# A helical minibinder against an Asgard phosphatidylethanolamine-binding protein

A protein surface made largely of loops poses a mixed chemical problem. On this phosphatidylethanolamine-binding protein from the Asgard archaea, nonpolar proline rings lie among exposed backbone groups and side chains of both charges. A helical binder, its own backbone hydrogen bonds largely spoken for, must answer these features with side chains.

Target sequence: MRLWSNDFTEGQPIPDQCAHENENTSPHLEWDDAPVGTRSFALICSDSDARKKGWLHWLVHGIPSEVREISSGAPVPGIEVENDFGKATWCGPAPRSGTHRYFFTLYALSVPSLEGVKKTDFKKLCEKYSIDSADTMGVYTKK

Starting binder: GFEETLREVLEELEEASTRDRRDFYTDFGIYVDSIARLAARGELAPAATSAGYFFVWLQKMLAHLRELRRRYRASGLSPDEAAEAARR

In silico complex, binder last:
């Protein structure tokens, strides 16, 4: 499975319009080569450079198994879960200082959704039901 | 409910870009097919759960399309021109 964005190249800056303090526009994401047996997708975006555990910016599960693209700024066809901002939506980059890495991980899951999942067990349940995963990364610098 | 929300979405799509309309109908069709397949497999509880999420997604789409229309009108561009400019 392969994951990418049309809004940033891997390792390159995430657009300013995606930043939490600006327009807060969710980035385009697209994927291919999902394995046979995929019942849904789940998505995590985290700032790995914030705190020891990272900072959760976006948690989505229950994306239908036929979906291959999330358009920039559009509602994802899935279930959004409360993130570390306390919101069940994309909350863009907001580094305190310097340049942070924002990892997007897509999981192909063997179940149609993670019903009842919370922020605290989201990744654990993704890994439990994962058939495959892919990631991509962009950076964002404090202005 | 669902029927009223869908009707309002269809009204918003009249002023949407060609790309926004295509993207909506693609995802809408995927939701319908996904729910239908769950039901056909006898997975009725997951199908009902997915139908609830489909309605929530539709409500979010209505809000999104209204925001796009407001933004495109403020730009002075046609919806197709505004959508193309936003991709740069």
């Amino acid at each position: 499975m392969r994951l990418w964005s049309n809004d940033f190249t891997e390792g390159q800056p995430i657009p300013d319009q995606c930043a939490h303090e600006n327009e807060n526009t969710s980035p385009h994401l697209e994927w291919d080569d999902a394995p046979v047996g995929t019942r849904s997708f789940a998505l995590i975006c985290s700032d790995s450079d914030a705190r020891k555990k990272g900072w959760l910016h976006w948690l989505v599960h229950g994306i239908p198994s036929e979906v291959r693209e999330i358009s920039s700024g559009a509602p994802v066809p899935g279930i959004e879960v409360e993130n570390d901002f306390g919101k069940a939506t994309w909350c863009g980059p907001a580094p305190r200082s310097g340049t942070h890495r924002y990892f997007f991980t897509l999981y192909a899951l063997s179940v149609p959704s993670l019903e009842g999942v919370k922020k605290t067990d989201f990744k654990k349940l993704c890994e439990k039901y994962s058939i495959d995963s892919a990631d991509t990364m962009g950076v964002y610098t404090k202005k | 409910g669902f029927e009223e929300t869908l009707r309002e979405v269809l009204e918003e799509l009249e002023e949407a870009s060609t790309r926004d309309r295509r993207d909506f109908y693609t995802d809408f069709g995927i939701y319908v097919d996904s729910i239908a397949r769950l039901a056909a497999r006898g997975e009725l509880a997951p199908a009902a759960t997915s139908a609830g999420y489909f309605f929530v997604w539709l409500q979010k789409m209505l809000a999104h399309l209204r925001e796009l229309r407001r933004r495109y009108r403020a730009s002075g561009l046609s919806p197709d021109e505004a959508a193309e400019a936003a991709r740069r």

All structures and binding outcomes here are computed; none is measured. The binder faces the target with its second and third helices and the loop between them. Each variant mutates the current lead, the best binder so far, and is compared with it.

## 1. Y31V/S34Y

In helix 2, Tyr31 rests against the target's Pro64 and Pro77 and hydrogen-bonds to its Gly78 backbone, while Ser34 only grazes Pro64 and Glu66. With Y31V/S34Y, predicted affinity rises sharply, and the variant becomes the lead.

Val31 hardly reaches the prolines, but Tyr34 lies against Pro64 and hydrogen-bonds to the backbone of the target's Arg39 and Pro112. Binder Trp57 gains a bond to the Pro75 backbone, while binder Arg37 loses its packing against Glu66. Tyrosine's reach at 34 is a plausible source of the gain, though the mutations are not separated here.

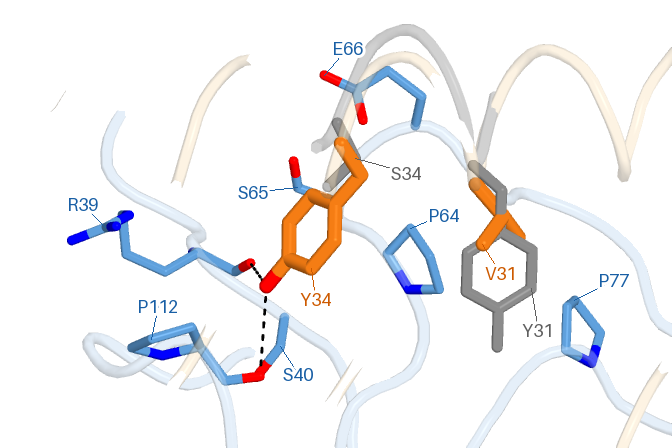
S34Y and Y31V near target Arg39, Pro64, Pro77 and Pro112, with old side chains gray, new ones orange and target residues blue. Dashes in these pictures mark polar contacts in a single prediction; the text goes by what most predictions agree on, which may be fewer bonds.

## 2. D27N/R41E

Binder Asp27 brushes the target's Pro77, and binder Arg41 sits near another positive charge, the target's Arg39. For D27N/R41E, computed affinity improves, and both mutations are carried forward.

Asn27 remains a marginal contact, whereas Glu41 forms a salt bridge with Arg39. Turning repulsion into attraction is the likelier explanation, even though binder Arg19 loses its bridge to target Glu69.

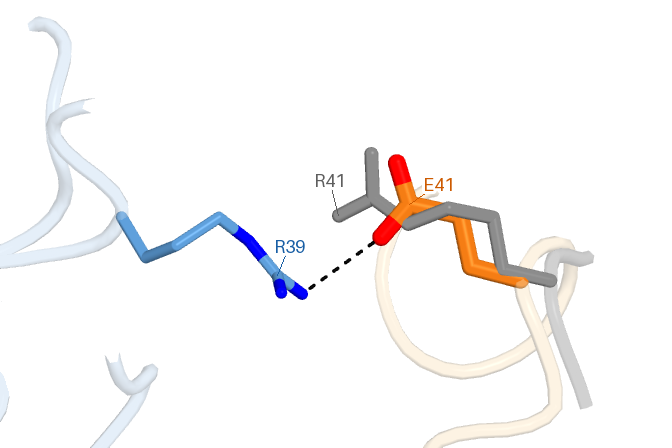
R41E beside target Arg39.

## 3. L38V

Leu38, in helix 2, leans on the target's Pro112. Next to the current lead, the L38V variant is predicted to bind far worse and is dropped.

Valine, one carbon shorter, makes no lasting contact. Hydrogen bonds from binder Thr49 to target Glu115 and from binder Trp57 to the Pro75 backbone also disappear. Nonpolar character alone seems insufficient without leucine's length.

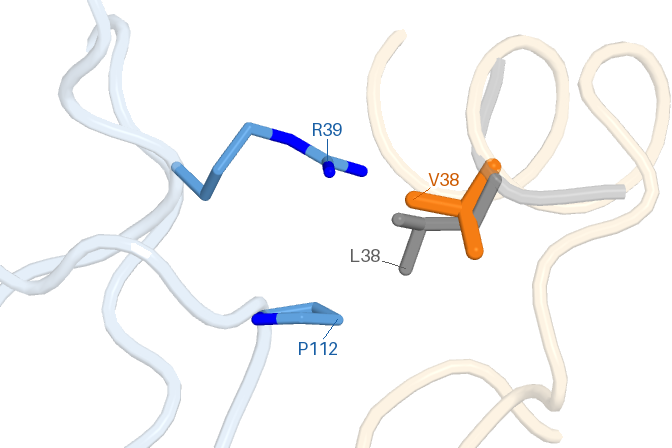
L38V with target Arg39 and Pro112.

## 4. H64I

His64, in helix 3, lies along the target's Gly73, Ala74 and Pro75 and hydrogen-bonds to the Gly73 backbone. With H64I, modelled binding suffers badly, so histidine stays.

The variant cannot be placed reliably on the target. Isoleucine has neither a flat ring nor a polar group, so it probably suits this exposed backbone poorly.

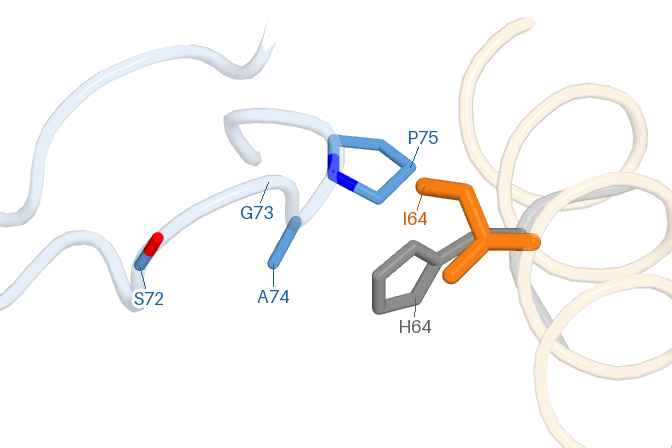
H64I, laid onto the earlier pose, beside target Gly73, Ala74 and Pro75.

## 5. R37I/E41H

Binder Arg37 and Glu41 form salt bridges with the target's Glu66 and Arg39, respectively. The predicted affinity of R37I/E41H, set against the current lead, comes out about even, and the lead is kept.

The binder shifts: Ile37 meets Pro64 and Glu66, and His41 hydrogen-bonds to Glu66. Binder Tyr34 trades its backbone bond with Arg39 for one with Gly78 and reaches Pro77. The new contacts apparently offset the lost ones, making these salt bridges replaceable.

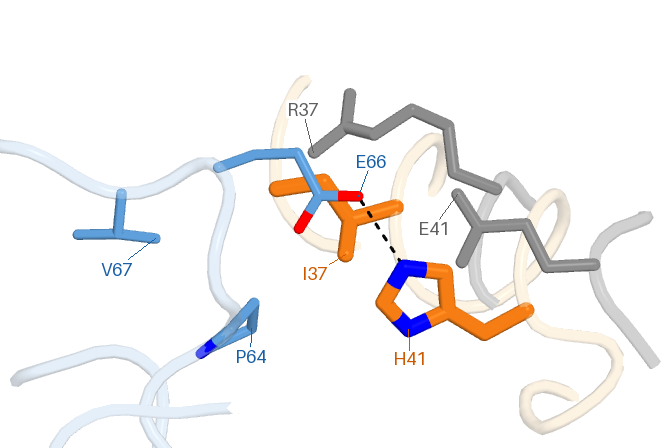
R37I/E41H near target Pro64, Glu66 and Val67, with the old binder laid onto the new pose.

## 6. E43L/Y53S

Glu43, in the binder's loop, pairs with target Arg39. Tyr53, in helix 3, covers the target's Gly78, Ile79 and Glu80, hydrogen-bonding to the Gly78 backbone and to Glu80. With E43L/Y53S, predicted affinity falls steeply, and neither mutation is kept.

No dependable binding arrangement emerges. A charge and a broad aromatic surface vanish together, and either loss could be responsible.

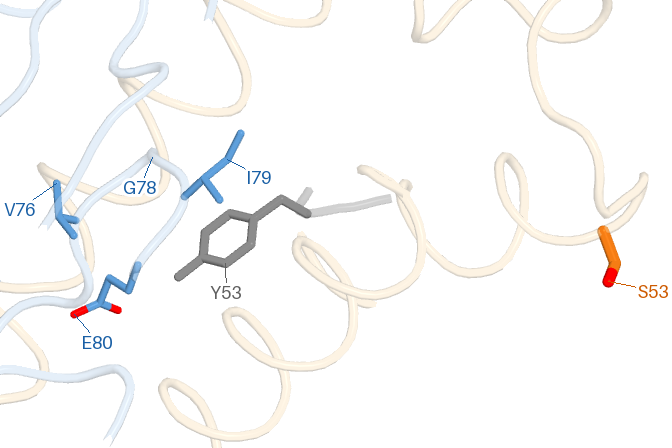
Y53S, laid onto the earlier pose, near target Gly78, Ile79 and Glu80.

## 7. L38V/E43V

Binder Leu38 contacts target Pro112, next to the salt bridge between binder Glu43 and target Arg39. For L38V/E43V, computed affinity worsens greatly, and the lead stands.

Neither valine holds a contact, and the binder shifts, losing Tyr34's bond to the Arg39 backbone and Pro46's contact with Pro112. Since L38V is very costly alone, this says little about position 43.

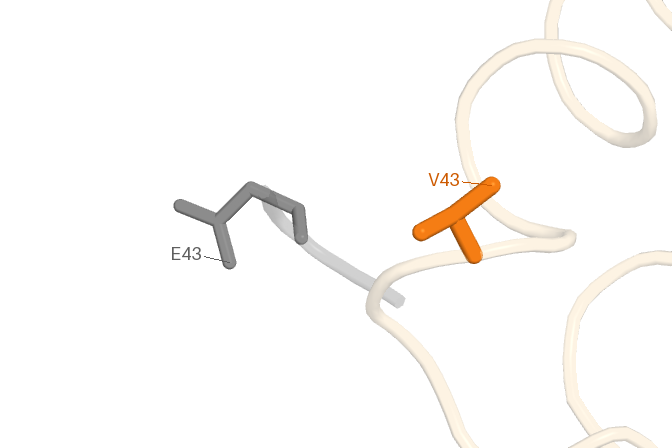
E43V, with the old binder laid onto the new pose and no target residue close enough to draw.

## 8. V31K/Y53I

Binder Val31 skims the target's Pro64 and Pro77, while binder Tyr53 spans Gly78 to Glu80. Next to the current lead, V31K/Y53I is expected to bind much worse and is set aside.

The binder docks differently, with Lys31 hydrogen-bonded to the Gly78 backbone and Ile53 against target Ala88. Losing the tyrosine may unseat helix 3, but the lysine could also drive the move.

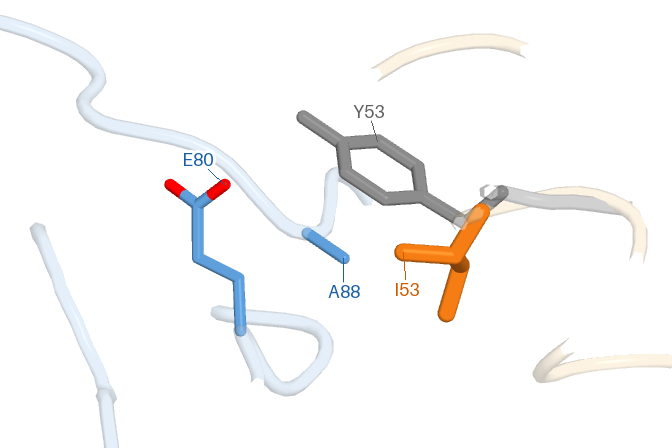
Y53I near target Glu80 and Ala88, with the old binder laid onto the new pose.

## 9. E43D

The carboxylate of binder Glu43 pairs with the target's Arg39. Under E43D, predicted binding is essentially unaffected, and the lead retains glutamate.

Asp43 makes the same salt bridge, and binder Asp23 picks up a hydrogen bond to target Ser71. The loop seems able to present a negative charge on either length of side chain.

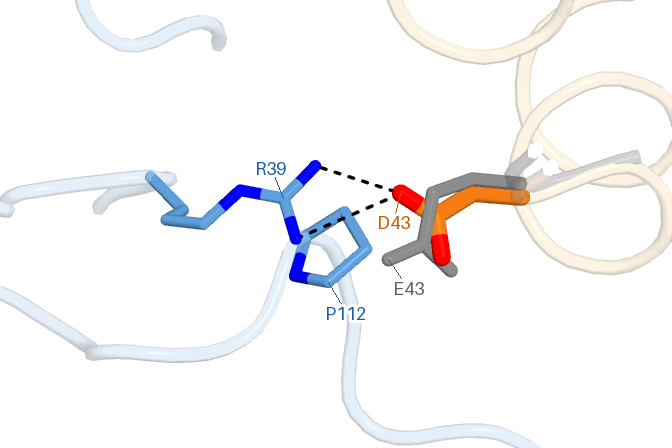
E43D with target Arg39 and Pro112.

## 10. T49H/W57Y

In helix 3, Thr49 touches and hydrogen-bonds to target Glu115, while Trp57 lies across the target's Pro75 and Pro77 and bonds to the Pro75 backbone. The modelled affinity of T49H/W57Y comes out behind the lead's, so the pair is dropped.

His49 keeps the Glu115 bond and adds contact with target Ile79. Tyr57 covers Pro75, Val76 and Pro77 but lacks the backbone bond. The missing indole NH may explain the decline, although histidine's share is unknown.

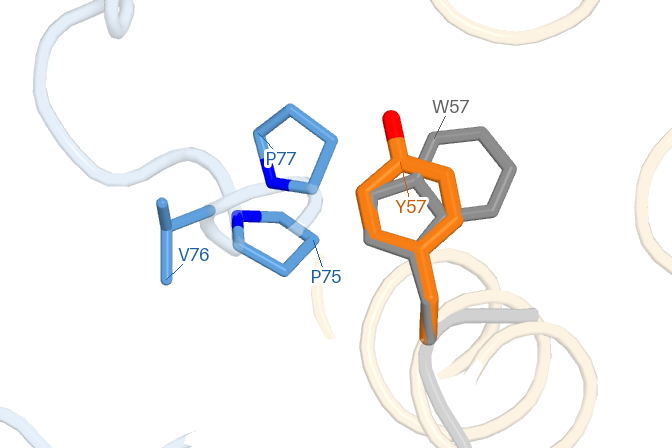
W57Y over target Pro75, Val76 and Pro77.

## 11. K60I/M61I

Binder Lys60 and Met61 both touch the target's Pro75, and the lysine also forms a salt bridge with Glu80 and a hydrogen bond to the Ala88 backbone. With K60I/M61I, predicted affinity drops markedly, and the lead is unchanged.

The model finds no convincing placement. Isoleucine cannot supply lysine's polar interactions, and short, branched side chains may fit around Pro75 less well than flexible ones.

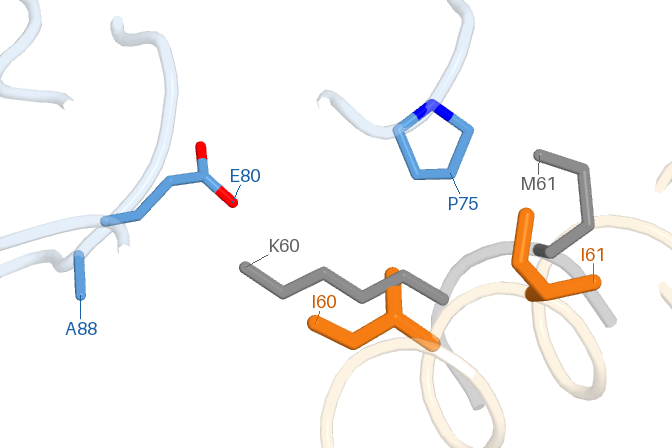
K60I/M61I with target Pro75, Glu80 and Ala88.

## 12. R37E/Y53R

Binder Arg37 pairs with target Glu66, and binder Tyr53 lies over the target's Gly78, Ile79 and Glu80. For R37E/Y53R, computed affinity is much worse, and the variant is discarded.

Glu37 now faces a like charge in Glu66. Arg53 touches Ile79 and bridges to target Glu115 but lacks tyrosine's hydrogen bonds. Since position 37 tolerated isoleucine in variant 5, repulsion and the missing ring are likelier causes than the broken salt bridge.

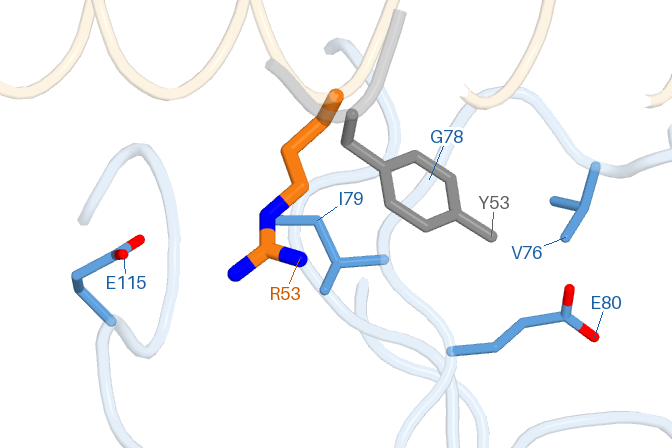
Y53R among target Gly78, Ile79, Glu80 and Glu115.

## 13. V31Y

Binder Val31 makes only glancing contact with the target's Pro64 and Pro77. Next to the current lead, V31Y is predicted to bind better, and it becomes the new lead.

The restored tyrosine meets both prolines and hydrogen-bonds to the Gly78 backbone. Binder Asn27 settles against Pro77 and Asp23 bonds to Ser71, while some contacts fade, including Thr49's bond to Glu115. The ring probably fills space that valine leaves open, which suggests that variant 1 gained through S34Y and despite Y31V.

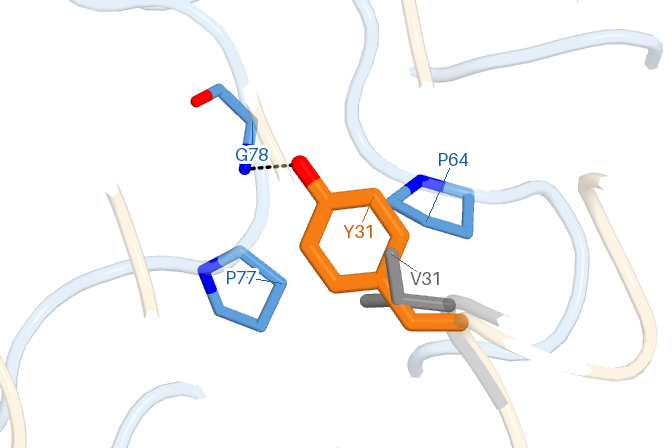
V31Y with target Pro64, Pro77 and Gly78.

## 14. Y53Q/M61R

In the current lead, Tyr53 rests on target Ile79 and Met61 on target Pro75. With Y53Q/M61R, modelled binding suffers severely, and both original residues stay.

The complex has no well-defined arrangement. Both mutations put strongly polar groups where nonpolar target side chains were covered, a plausible cost that cannot be divided between them.

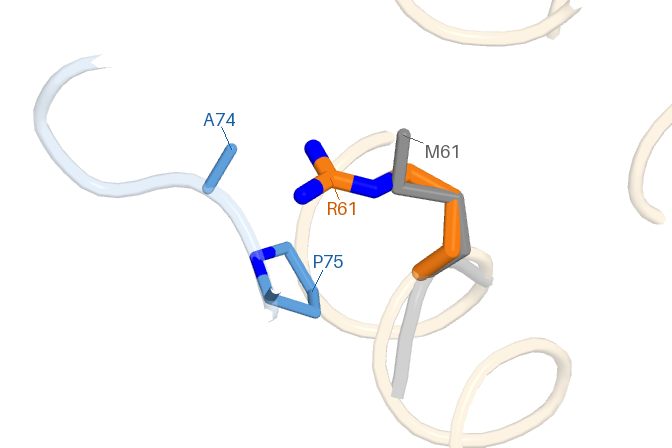
M61R, laid onto the earlier pose, beside target Ala74 and Pro75.

## 15. Y34E/E43R

Binder Tyr34 lies against target Pro64 and bonds to the backbone of Arg39 and Pro112, while binder Glu43 pairs with Arg39. The predicted affinity of Y34E/E43R comes out far behind the lead's, and the variant is abandoned.

Glu34 scarcely reaches Pro64, and Arg43 brings a positive charge next to Arg39. Binder Glu41 loses its salt bridge, and Leu38 and Pro46 leave Pro112. Both the lost ring and the repulsion could loosen this region.

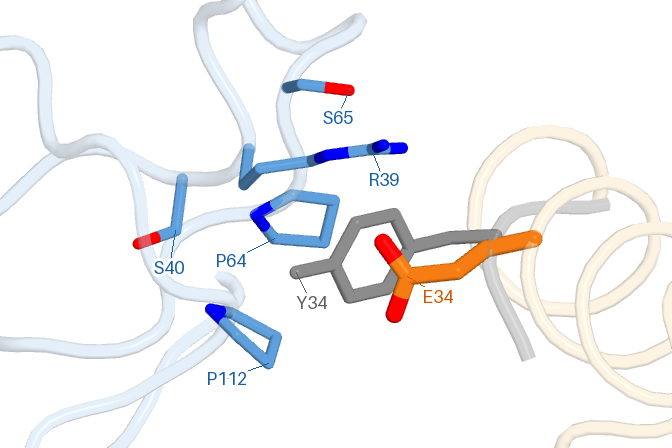
Y34E near target Arg39, Pro64 and Pro112.

## 16. Y34R

Binder Tyr34 combines ring contact at target Pro64 with hydrogen bonds to the backbone of Arg39 and Pro112. With Y34R alone, computed affinity falls a long way, so tyrosine remains.

Arg34 keeps those backbone bonds but not the Pro64 contact. Binder Glu41 and Glu43 both lose Arg39, and Leu38 loses Pro112. Hydrogen bonding appears insufficient here: the ring probably matters, and a cation may disturb the ion pairs around Arg39.

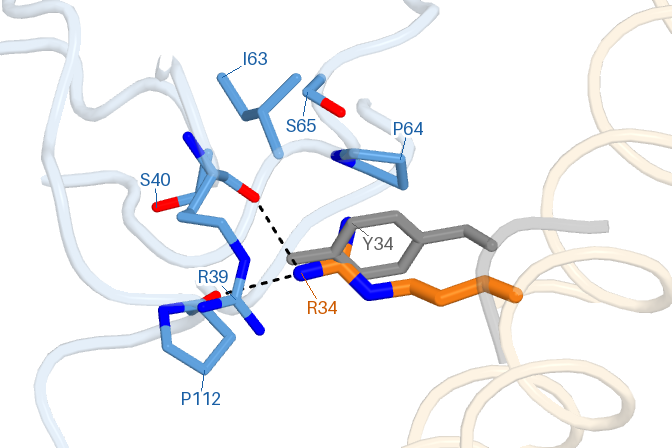
Y34R near target Arg39, Pro64 and Pro112.

## 17. Y53L/K60M

Binder Tyr53 contacts target Ile79, and binder Lys60 touches Pro75 while pairing with Glu80. For Y53L/K60M, predicted affinity worsens substantially, and the lead holds.

Leu53 and Met60 preserve the nonpolar contacts, but the Glu80 salt bridge is gone, as are binder Trp57's backbone bond and Asn27's contact with Pro77. The missing charge is a reasonable suspect, as is the missing aromatic ring.

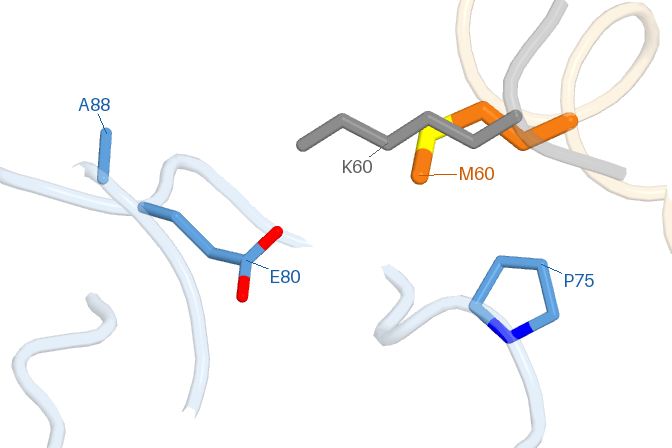
K60M with target Pro75, Glu80 and Ala88.

## 18. I30L/K60E

Binder Ile30 sits against the target's Glu66 and Val67, and binder Lys60 meets Pro75 and Glu80. Next to the current lead, I30L/K60E is expected to bind far worse and is not adopted.

Leu30 keeps the same partners. Glu60 still touches Pro75 but sets a negative charge beside Glu80, and binder His64 loses its bond to the Gly73 backbone. Charge reversal is the more likely cause, though it is not isolated.

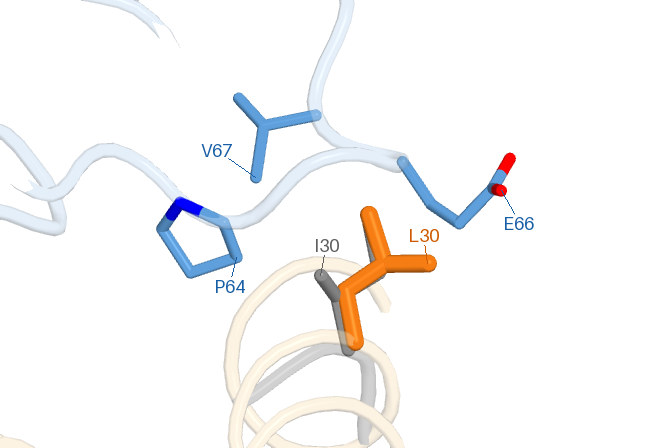
I30L near target Pro64, Glu66 and Val67.

## The final design and what the target wants

The best design is variant 13, which differs from the start by D27N/S34Y/R41E. It is predicted to bind far better than the starting binder, and its interface is modelled with confidence.

Final binder: GFEETLREVLEELEEASTRDRRDFYTNFGIYVDYIARLAAEGELAPAATSAGYFFVWLQKMLAHLRELRRRYRASGLSPDEAAEAARR

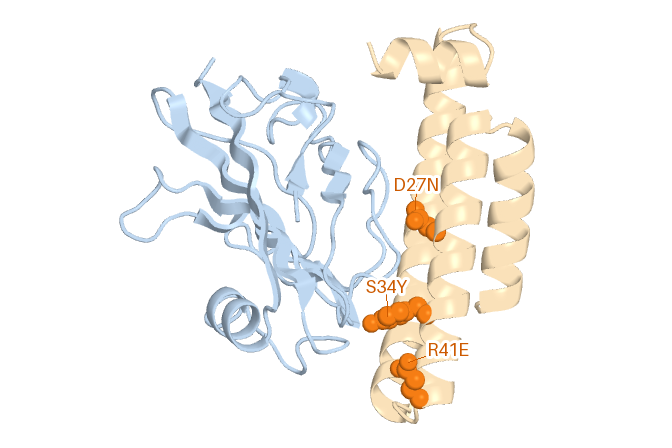
The final complex, with the target pale blue, the binder pale orange and side chains that differ from the start as orange spheres.

The predictions favor rings that cover the target's prolines while hydrogen-bonding to nearby backbone. Single mutations support tyrosine at binder positions 31 and 34 and histidine at 64, along with the reach of leucine at 38 toward target Pro112. Paired mutations suggest, less directly, keeping binder Trp57 and Met61 against target Pro75, and Tyr53 against Ile79. Every variant that replaces Tyr53 is predicted to bind far worse, but each also carries a second mutation.

The predictions also favor complementary charge: acids at binder positions 41 and 43 facing target Arg39, and lysine at 60 facing Glu80. There is some latitude, since aspartate serves at 43, and isoleucine at 37 with histidine at 41 can replace their salt bridges. What to avoid, on these predictions, is like charge beside the target's Arg39, Glu66 or Glu80, and any substitution that shortens a nonpolar contact or gives up a ring, even when its hydrogen bonds survive.